# Substitutions in an antibody Fv modelled against LtrA

A lone tryptophan marked the target site on LtrA, a group II intron-encoded protein from Bacilli. Together with a methionine, a tyrosine and two leucines, it formed a hydrophobic patch on a helical surface otherwise rich in arginine, lysine and aspartate.

Target sequence, possibly a single domain: MSQLLDNILSRSNMLDAYNQVRANKGSAGIDGVTIDEIDDYLRKHWRSTKELIKQRKYKPQPVLRVEIPKANGGVRQLGIPTVMDRMIQQAIVQVITRLYC

Starting Fv: VH: QVQLQQSGAELVRAGSSVKMSCKASGYTFTDYNMNWVKQRPGQGLEWIGYILPALGDSSYNEKFKGKTTLTVDRSSSTAYMQLRSLTSEDAAVYFCARQLIFDDDDYNWAFDSWGQGTTLTVSS VL: DIQMTQTTSSLSASLGDRVTISCRASQDIDKNLNWYQQKPDGTVKLLIYYASSLQSGVPSRFSGSGSGTDYSLTISNLEHEDIATYFCQQEWSSPQTFGGGTKLEIK

Folding the sequences together gives this model.
Amino acid sequence: MSQLLDNILSRSNMLDAYNQVRANKGSAGIDGVTIDEIDDYLRKHWRSTKELIKQRKYKPQPVLRVEIPKANGGVRQLGIPTVMDRMIQQAIVQVITRLYC
Amino acid sequence: QVQLQQSGAELVRAGSSVKMSCKASGYTFTDYNMNWVKQRPGQGLEWIGYILPALGDSSYNEKFKGKTTLTVDRSSSTAYMQLRSLTSEDAAVYFCARQLIFDDDDYNWAFDSWGQGTTLTVSS
Amino acid sequence: DIQMTQTTSSLSASLGDRVTISCRASQDIDKNLNWYQQKPDGTVKLLIYYASSLQSGVPSRFSGSGSGTDYSLTISNLEHEDIATYFCQQEWSSPQTFGGGTKLEIK
Repeated sequence: MSQLLDNILSRSNMLDAYNQVRANKGSAGIDGVTIDEIDDYLRKHWRSTKELIKQRKYKPQPVLRVEIPKANGGVRQLGIPTVMDRMIQQAIVQVITRLYC
Repeated sequence: QVQLQQSGAELVRAGSSVKMSCKASGYTFTDYNMNWVKQRPGQGLEWIGYILPALGDSSYNEKFKGKTTLTVDRSSSTAYMQLRSLTSEDAAVYFCARQLIFDDDDYNWAFDSWGQGTTLTVSS
Repeated sequence: DIQMTQTTSSLSASLGDRVTISCRASQDIDKNLNWYQQKPDGTVKLLIYYASSLQSGVPSRFSGSGSGTDYSLTISNLEHEDIATYFCQQEWSSPQTFGGGTKLEIK
């Protein structure tokens, strides 16, 4: 269990997740933090969030609900996670994908 | 051993452009942000921006948007900075410096290795 | 932008002295402050990060302190190799900004 969390939170894995979130761009979630603000946000909040993850107390924030126009008309409902939550989810998926692929 | 080797001094006419390089060795080039810093005599140090070598994506100090373009060549582990429309205000020494994120000590976001600097002189 | 002020631009001291270099931020930067050394040949080296953490390979006679807006770098037992200009830098908010530098000379 702690080895899995260590792998998720490793520098190389977190850097890969950060790069993927930067590459995908995307809009701010409910906290209003944009991709352009990610570095300033991480300097302030990553250490405490990392500790919450280690203690299994981390909880994602609610997604921001938005409507996106479809190519053929109409709308699609989309939930936009915060940039931090997208990064953490990406880091988890990267490790899990290696285990089960 | 980490090394950032910058290109040689430049003498360039006002109004033209210059492109300088920063070749990295001794570490995985795509694992660090590459920053650029301007040093003018009497003006101190100014942060220009950084590039993510893994993506080629850049972030700029607003003061230098429009003046500068940052690029990388991953195959040669080399970062580049182009300055356009040169004026006497652009005459300076320019440094590249790598920045670690997500290091083992989450507090270390500093520029932990610097190039030797490239001197730019602008002629009329 | 956050302004970083080093009011002492030049400082002269003797071998073996203890010197303190001050740096003030225009707002609270919550210890997000680094110290760099620039030697006379122009080379730059990281000394201290996060106000007080010593970078690997830096002699322990260098130390940093401070919080809020007021920070300092202390060099104990001054040596000839410490002749340099010292810059503080904040990383609290983009754009990152530097102090004007303090030049240290040995008399």

Every structure and every effect on binding described here came from computation, and none was measured. The prefixes H: and L: denote the antibody's heavy and light chains, each numbered sequentially, and target residues carry no prefix.

In the starting model, CDR-H3 covered the hydrophobic patch, CDR-H2 gathered around Arg22, and CDR-L3 met Asp40, Arg43 and Lys44. Each variant was compared with the baseline, meaning the best design up to that point.

## H:p.Ile101Val/L:p.Ser93Gly

This pair of substitutions in CDR-H3 and CDR-L3 reduced predicted binding. H:Ile101 had rested against Leu15 and Tyr18 and made a backbone hydrogen bond to Arg11, whereas valine, one carbon smaller, kept only Tyr18. L:Gly93 grazed Asp40 as serine had, but neighbouring L:Ser94 lost a hydrogen bond to that aspartate. Either substitution could have been responsible.

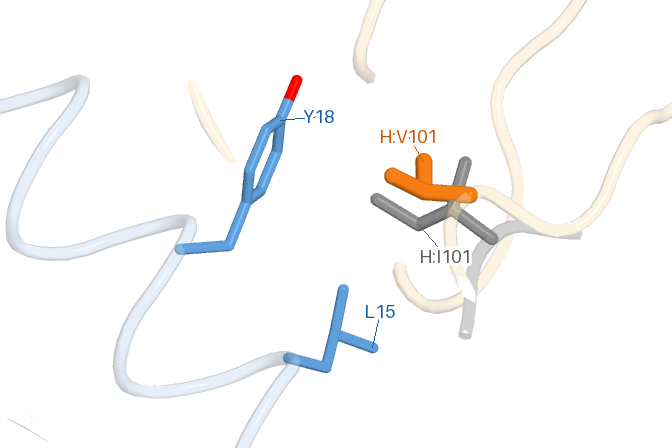
H:p.Ile101Val beside Leu15 and Tyr18, with the old side chain gray, the new one orange and target residues blue. Dashes in these pictures mark polar contacts in a single prediction; the discussion ignores those that don't recur across predictions.

## H:p.Trp109Met

Predicted binding was essentially unchanged by H:p.Trp109Met in CDR-H3. The indole had lain against Leu42 and Arg43, while methionine only brushed Arg43. The hydrogen bond from H:Tyr50 to Arg22 and the contact of H:Leu55 with Ala23 also disappeared. The contacts did not explain why these losses cost so little, and tryptophan was retained.

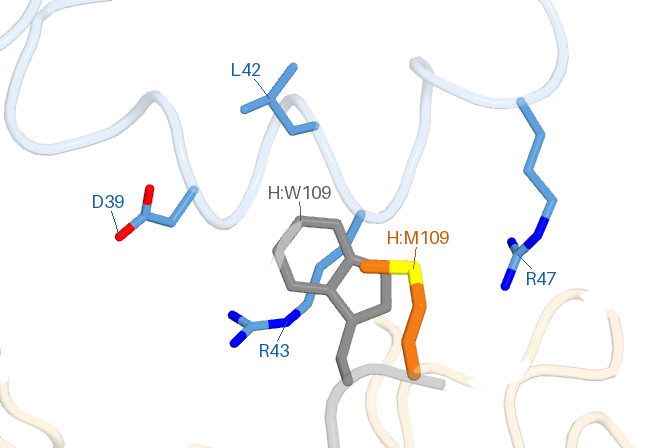
H:p.Trp109Met with Asp39, Leu42, Arg43 and Arg47.

## H:p.Leu55Phe/L:p.Ser94Leu

Enlarging these CDR-H2 and CDR-L3 side chains reduced predicted binding. H:Leu55 had fitted against Asn19, Arg22 and Ala23, and L:Ser94 had bonded to Asp40 through both backbone and hydroxyl. The variant could not be placed reliably on the target, so its contacts remained unknown, although leucine had no hydroxyl to offer Asp40.

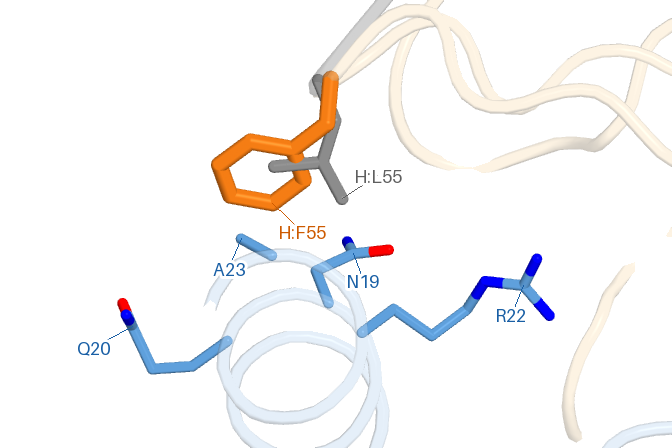
H:p.Leu55Phe with Asn19, Gln20, Arg22 and Ala23.

## H:p.Leu52Asn

In CDR-H2, H:p.Leu52Asn improved predicted binding and became the baseline. Leucine had packed against Tyr18 and Arg22, whereas asparagine formed a hydrogen bond to Asn19. Elsewhere, H:Leu100 lost contact with Arg11. Because leucine and asparagine are similar in size, the gain probably came from pairing one amide with another.

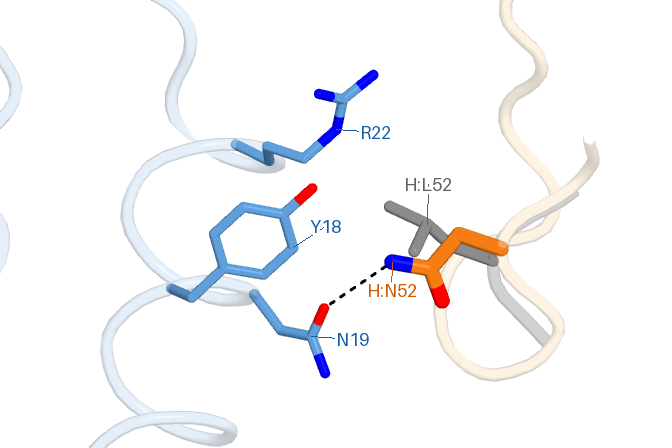
H:p.Leu52Asn with Tyr18, Asn19 and Arg22.

## H:p.Phe102Leu/L:p.Asn32Gln

Predicted binding improved with this pair, and both substitutions were carried forward. In CDR-H3, H:Phe102 had touched Met14, Leu15, Tyr18, Leu42, Trp46 and Met87. Leucine kept only Met14 and Trp46 but added a backbone hydrogen bond to Arg11, which H:Leu100 also contacted again. In CDR-L1, L:Asn32 had lacked a stable partner, while the longer glutamine just reached Arg43 and Lys44. The gain could not be assigned to either substitution alone.

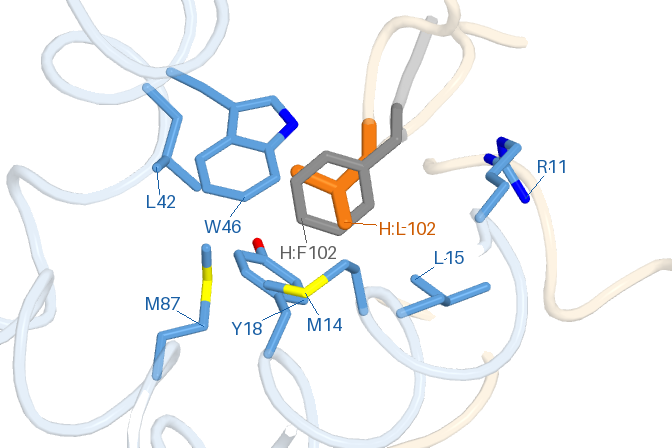
H:p.Phe102Leu among Arg11, Met14, Leu15, Tyr18, Leu42, Trp46 and Met87.

## H:p.Leu102Tyr/L:p.Trp92Lys

Together, these substitutions greatly reduced predicted binding. H:Tyr102 contacted Arg11, Met14, Leu15 and Trp46 and hydrogen-bonded to Trp46, but lacked leucine's backbone bond to Arg11. In CDR-L3, L:Trp92 had lain against Lys44, where lysine now brought two positive charges together, a plausible source of repulsion. The bonds from H:Asp31 to Arg11 and from L:Ser94 to Asp40 were also lost, and a new salt bridge between H:Asp104 and Lys50 did not compensate.

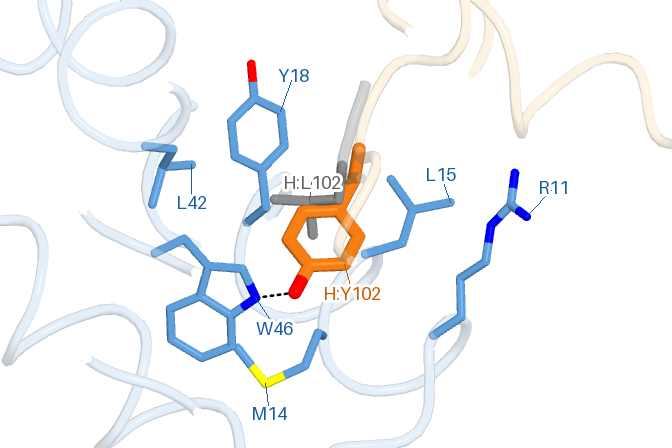
H:p.Leu102Tyr among Arg11, Met14, Leu15 and Trp46.

## L:p.Glu91Trp

Predicted binding was reduced by L:p.Glu91Trp in CDR-L3. Tryptophan preserved the backbone hydrogen bond to Arg43 and added packing there, while H:Tyr107 reached Leu42 and Arg43 and H:Asp104 paired with Lys50. However, L:Ser94 lost a hydrogen bond to Asp40. That loss, or the removal of a negative charge near Arg43, may have outweighed the added contacts.

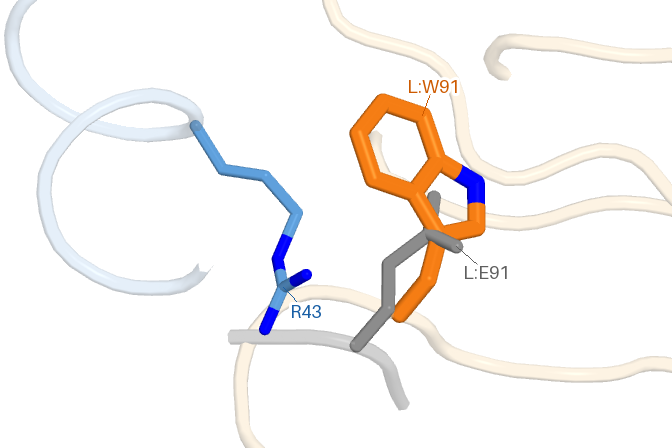
L:p.Glu91Trp beside Arg43.

## H:p.Asn33Phe

The CDR-H1 substitution H:p.Asn33Phe improved predicted binding and joined the baseline. Asparagine had scarcely reached Asp39, whereas phenylalanine packed against both Asp39 and Tyr18. H:Trp109 also gained contact with Leu42. The ring probably filled space between the two target residues that the short amide had left open.

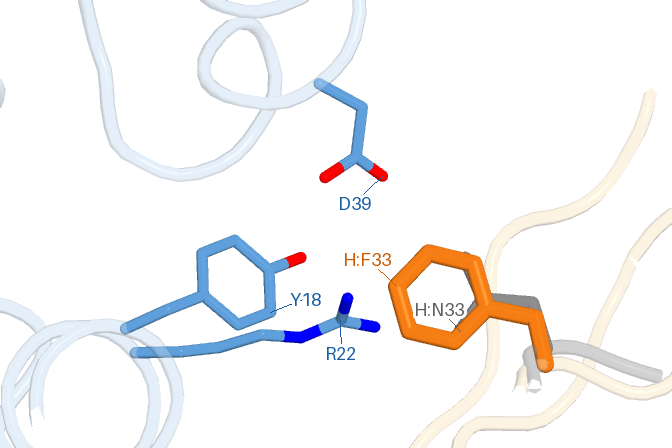
H:p.Asn33Phe with Tyr18, Arg22 and Asp39.

## L:p.Glu91Asp

Shortening the acid with L:p.Glu91Asp left predicted binding about unchanged, and glutamate stayed. Both residues packed against Arg43 and bonded to it through the backbone, although the hydrogen bonds from H:Asp31 to Arg11 and from L:Gln32 to Arg43 were lost. Taken with the tryptophan variant, this suggested that an acid of either length suited the position better than a bulky, neutral ring.

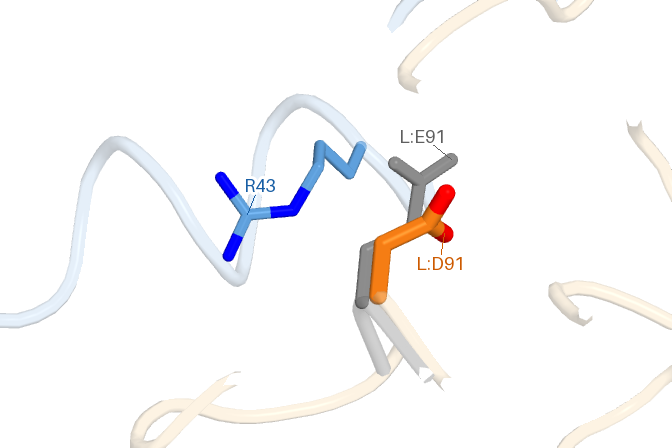
L:p.Glu91Asp beside Arg43.

## H:p.Asp106Tyr/H:p.Tyr107Leu

Predicted binding was sharply reduced by these adjacent CDR-H3 substitutions. H:Asp106 had formed a salt bridge with Lys50 and a backbone hydrogen bond to Arg47, while tyrosine merely rested against the two. H:Leu107 maintained its predecessor's contact with Arg47, and L:Ser94 lost a bond to Asp40. Losing the charge pair was a likely cause, though it was not tested alone.

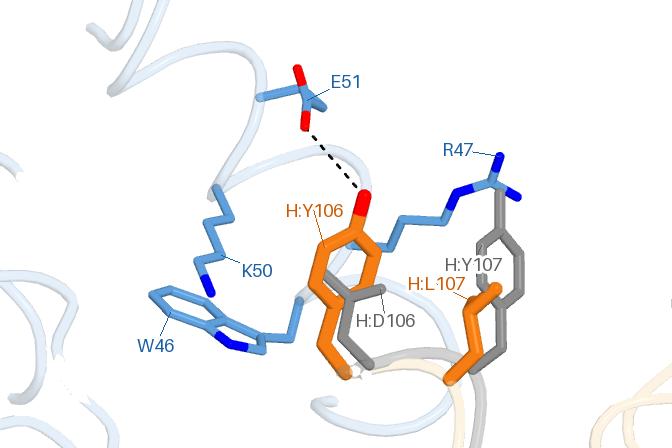
H:p.Asp106Tyr/H:p.Tyr107Leu with Trp46, Arg47, Lys50 and Glu51.

## L:p.Gln32Glu

L:p.Gln32Glu reduced predicted binding. In this baseline, glutamine hydrogen-bonded to the backbone of Arg43, which glutamate hardly touched. The backbone bond from L:Glu91 to Arg43 and the contact of H:Leu55 with Ala23 went as well. An amide can donate a hydrogen bond to a backbone carbonyl and a carboxylate cannot, which probably mattered more than the nearby positive charges.

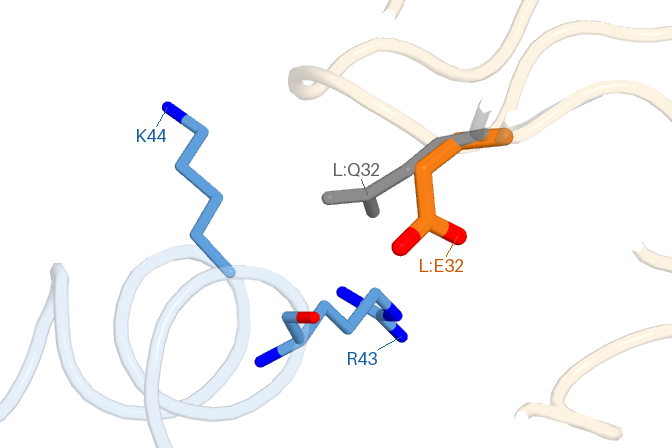
L:p.Gln32Glu with Arg43 and Lys44.

## H:p.Leu102Asn

A large reduction in predicted binding followed H:p.Leu102Asn. Leucine by now sat against Met14, Leu15, Tyr18 and Trp46, whereas asparagine made only glancing contacts across the patch. Hydrogen bonds from L:Glu91 to Arg43 and from L:Ser94 to Asp40 also disappeared. A polar amide apparently could not replace a hydrocarbon of similar size in these nonpolar surroundings.

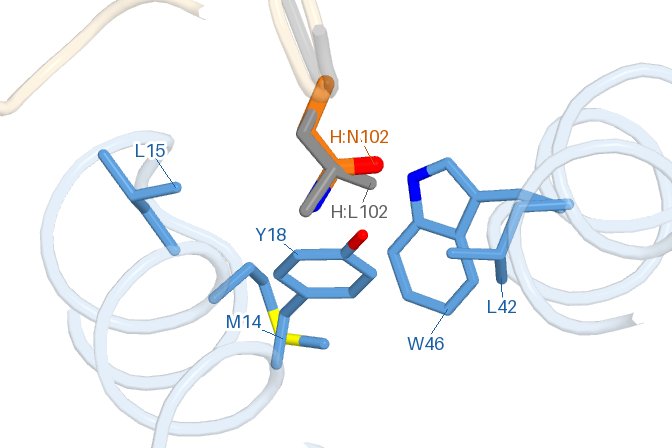
H:p.Leu102Asn among Met14, Leu15, Tyr18, Leu42 and Trp46.

## H:p.Phe33Ile

With H:p.Phe33Ile, predicted binding was reduced. Phenylalanine had spanned Tyr18 and Asp39, but isoleucine only skimmed Tyr18. Hydrophobicity alone therefore seemed insufficient, as the shorter, branched side chain lacked the reach and flat face of the ring.

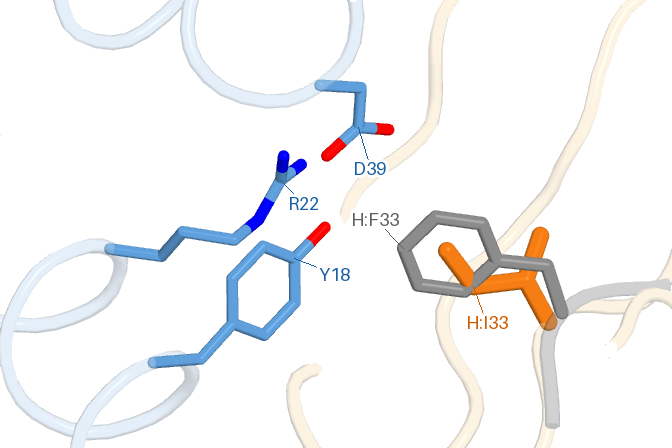
H:p.Phe33Ile with Tyr18, Arg22 and Asp39.

## H:p.Phe33Met/H:p.Leu55Ala

This double substitution greatly reduced predicted binding. H:Met33 kept the contact with Tyr18 but not Asp39. H:Ala55 gave up leucine's packing against Asn19, Arg22 and Ala23, retaining only a faint touch on Asn19. Packing thus thinned in two loops at once, and their shares of the loss could not be separated.

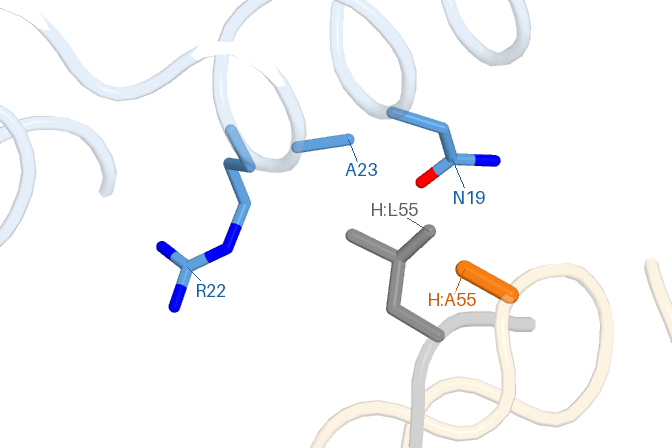
H:p.Leu55Ala with Asn19, Arg22 and Ala23.

## H:p.Asp57Trp/H:p.Trp109Lys

Predicted binding was reduced when these substitutions were combined. In CDR-H2, H:Trp57 replaced a salt bridge to Arg22 with simple packing. H:Lys109 found no lasting partner where tryptophan had covered Leu42, Arg43 and Trp46. Other contacts shifted, with H:Asp106 gaining a salt bridge to Arg47 as H:Tyr107 left that residue. Both substitutions made the antibody more positive, which probably suited this basic site poorly.

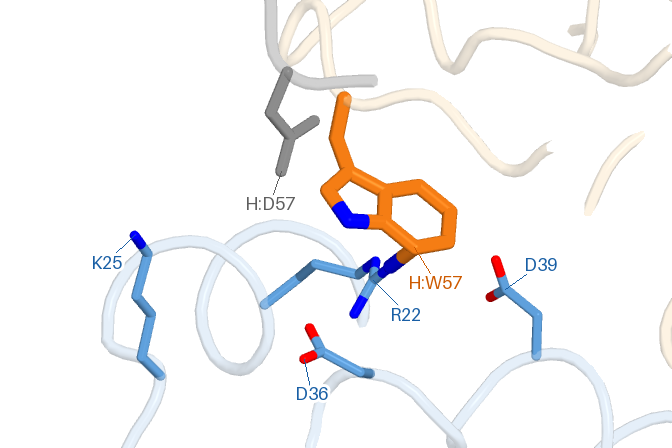
H:p.Asp57Trp with Arg22, Lys25, Asp36 and Asp39.

## H:p.Asn52Leu/L:p.Gln32Asn

Restoring these two starting residues reduced predicted binding. H:Leu52 exchanged the hydrogen bond to Asn19 for packing against Tyr18 and Arg22. L:Asn32, one methylene shorter than glutamine, no longer reached the Arg43 backbone, and L:Glu91 also lost its backbone bond to that arginine. Either reversion could have contributed.

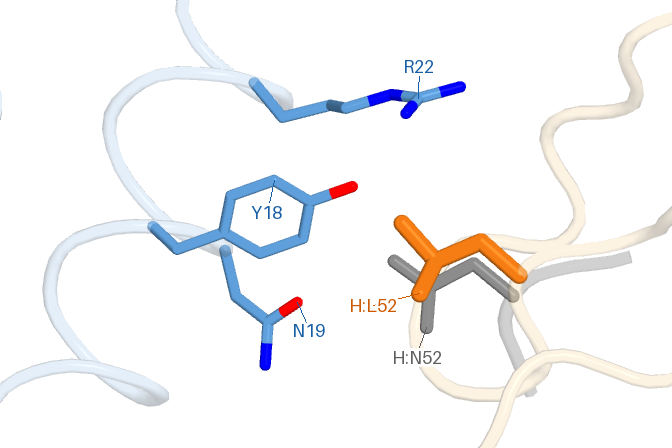
H:p.Asn52Leu with Tyr18, Asn19 and Arg22.

## H:p.Asn52Leu/L:p.Gln32Gly

Pairing H:p.Asn52Leu with L:p.Gln32Gly also reduced predicted binding. Leucine again traded Asn19 for Tyr18 and Arg22, and glycine had no side chain with which to reach Arg43. H:Asp31 lost its backbone bond to Arg11, and H:Trp109 its contact with Leu42. The effects of the two substitutions remained confounded.

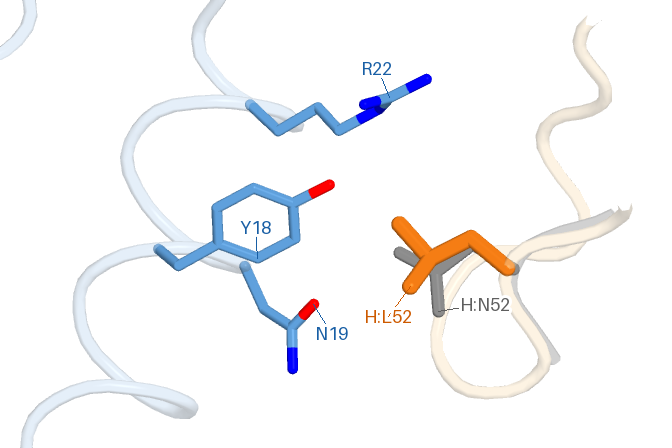
H:p.Asn52Leu beside Tyr18, Asn19 and Arg22.

## H:p.Asn52Leu

On its own, H:p.Asn52Leu reduced predicted binding. Packing against Tyr18 and Arg22 replaced the hydrogen bond to Asn19, with no changes elsewhere. The preference for asparagine therefore held in two backgrounds, and the preceding pairs could not establish a separate cost for shortening L:Gln32.

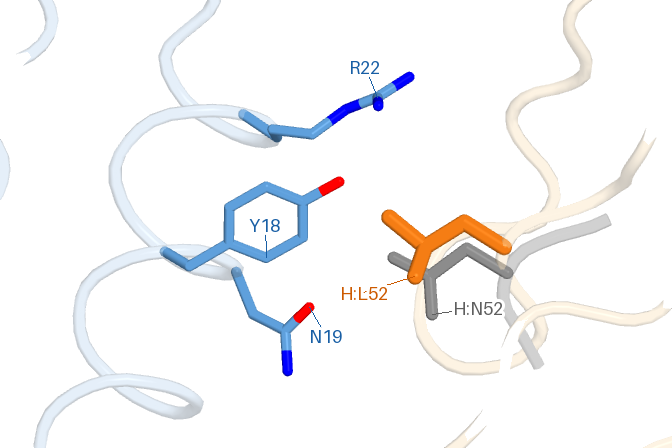
H:p.Asn52Leu near Tyr18, Asn19 and Arg22.

## H:p.Asn33Phe/H:p.Leu52Asn/H:p.Phe102Leu/L:p.Asn32Gln

The best design carried these four substitutions. Its predicted binding was greatly improved over the start, and its interface was modelled with confidence.

Final Fv: VH: QVQLQQSGAELVRAGSSVKMSCKASGYTFTDYFMNWVKQRPGQGLEWIGYINPALGDSSYNEKFKGKTTLTVDRSSSTAYMQLRSLTSEDAAVYFCARQLILDDDDYNWAFDSWGQGTTLTVSS VL: DIQMTQTTSSLSASLGDRVTISCRASQDIDKQLNWYQQKPDGTVKLLIYYASSLQSGVPSRFSGSGSGTDYSLTISNLEHEDIATYFCQQEWSSPQTFGGGTKLEIK

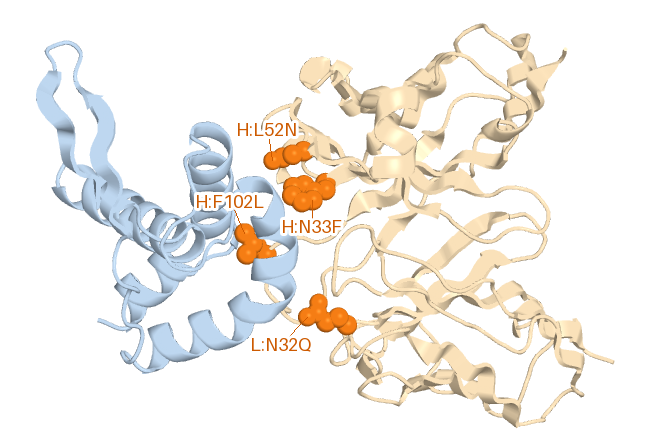
The whole final complex, with the target pale blue, the antibody pale orange and side chains that differ from the start as orange spheres.

## What the predictions favored

On the hydrophobic patch, the predictions favored a nonpolar side chain, H:Leu102, against Met14, Leu15, Tyr18 and Trp46, and an aromatic ring, H:Phe33, across Tyr18 and Asp39. Around the patch they favored neutral amides with specific partners: H:Asn52 for Asn19 and L:Gln32 for the Arg43 backbone. Beside Arg43, L:Glu91 and L:Asp91 served about equally.

Other preferences were less certain because they rested on paired substitutions. These included acids facing basic residues, H:Asp57 at Arg22 and H:Asp106 at Lys50, along with aliphatic packing from H:Leu55 and H:Ile101, the ring of L:Trp92 on Lys44 and the hydroxyl of L:Ser94 on Asp40. H:Trp109 made broad contact, yet methionine was tolerated there in the starting design.

The predictions argued against replacing H:Leu102 with a polar residue, H:Phe33 with a non-aromatic one, H:Asn52 with leucine or L:Gln32 with an acid. Lysines facing this basic surface, and bulky aromatics in place of acids, appeared only in variants with reduced predicted binding. Matching each side chain to its partner's chemistry was a better guide than simply adding contacts.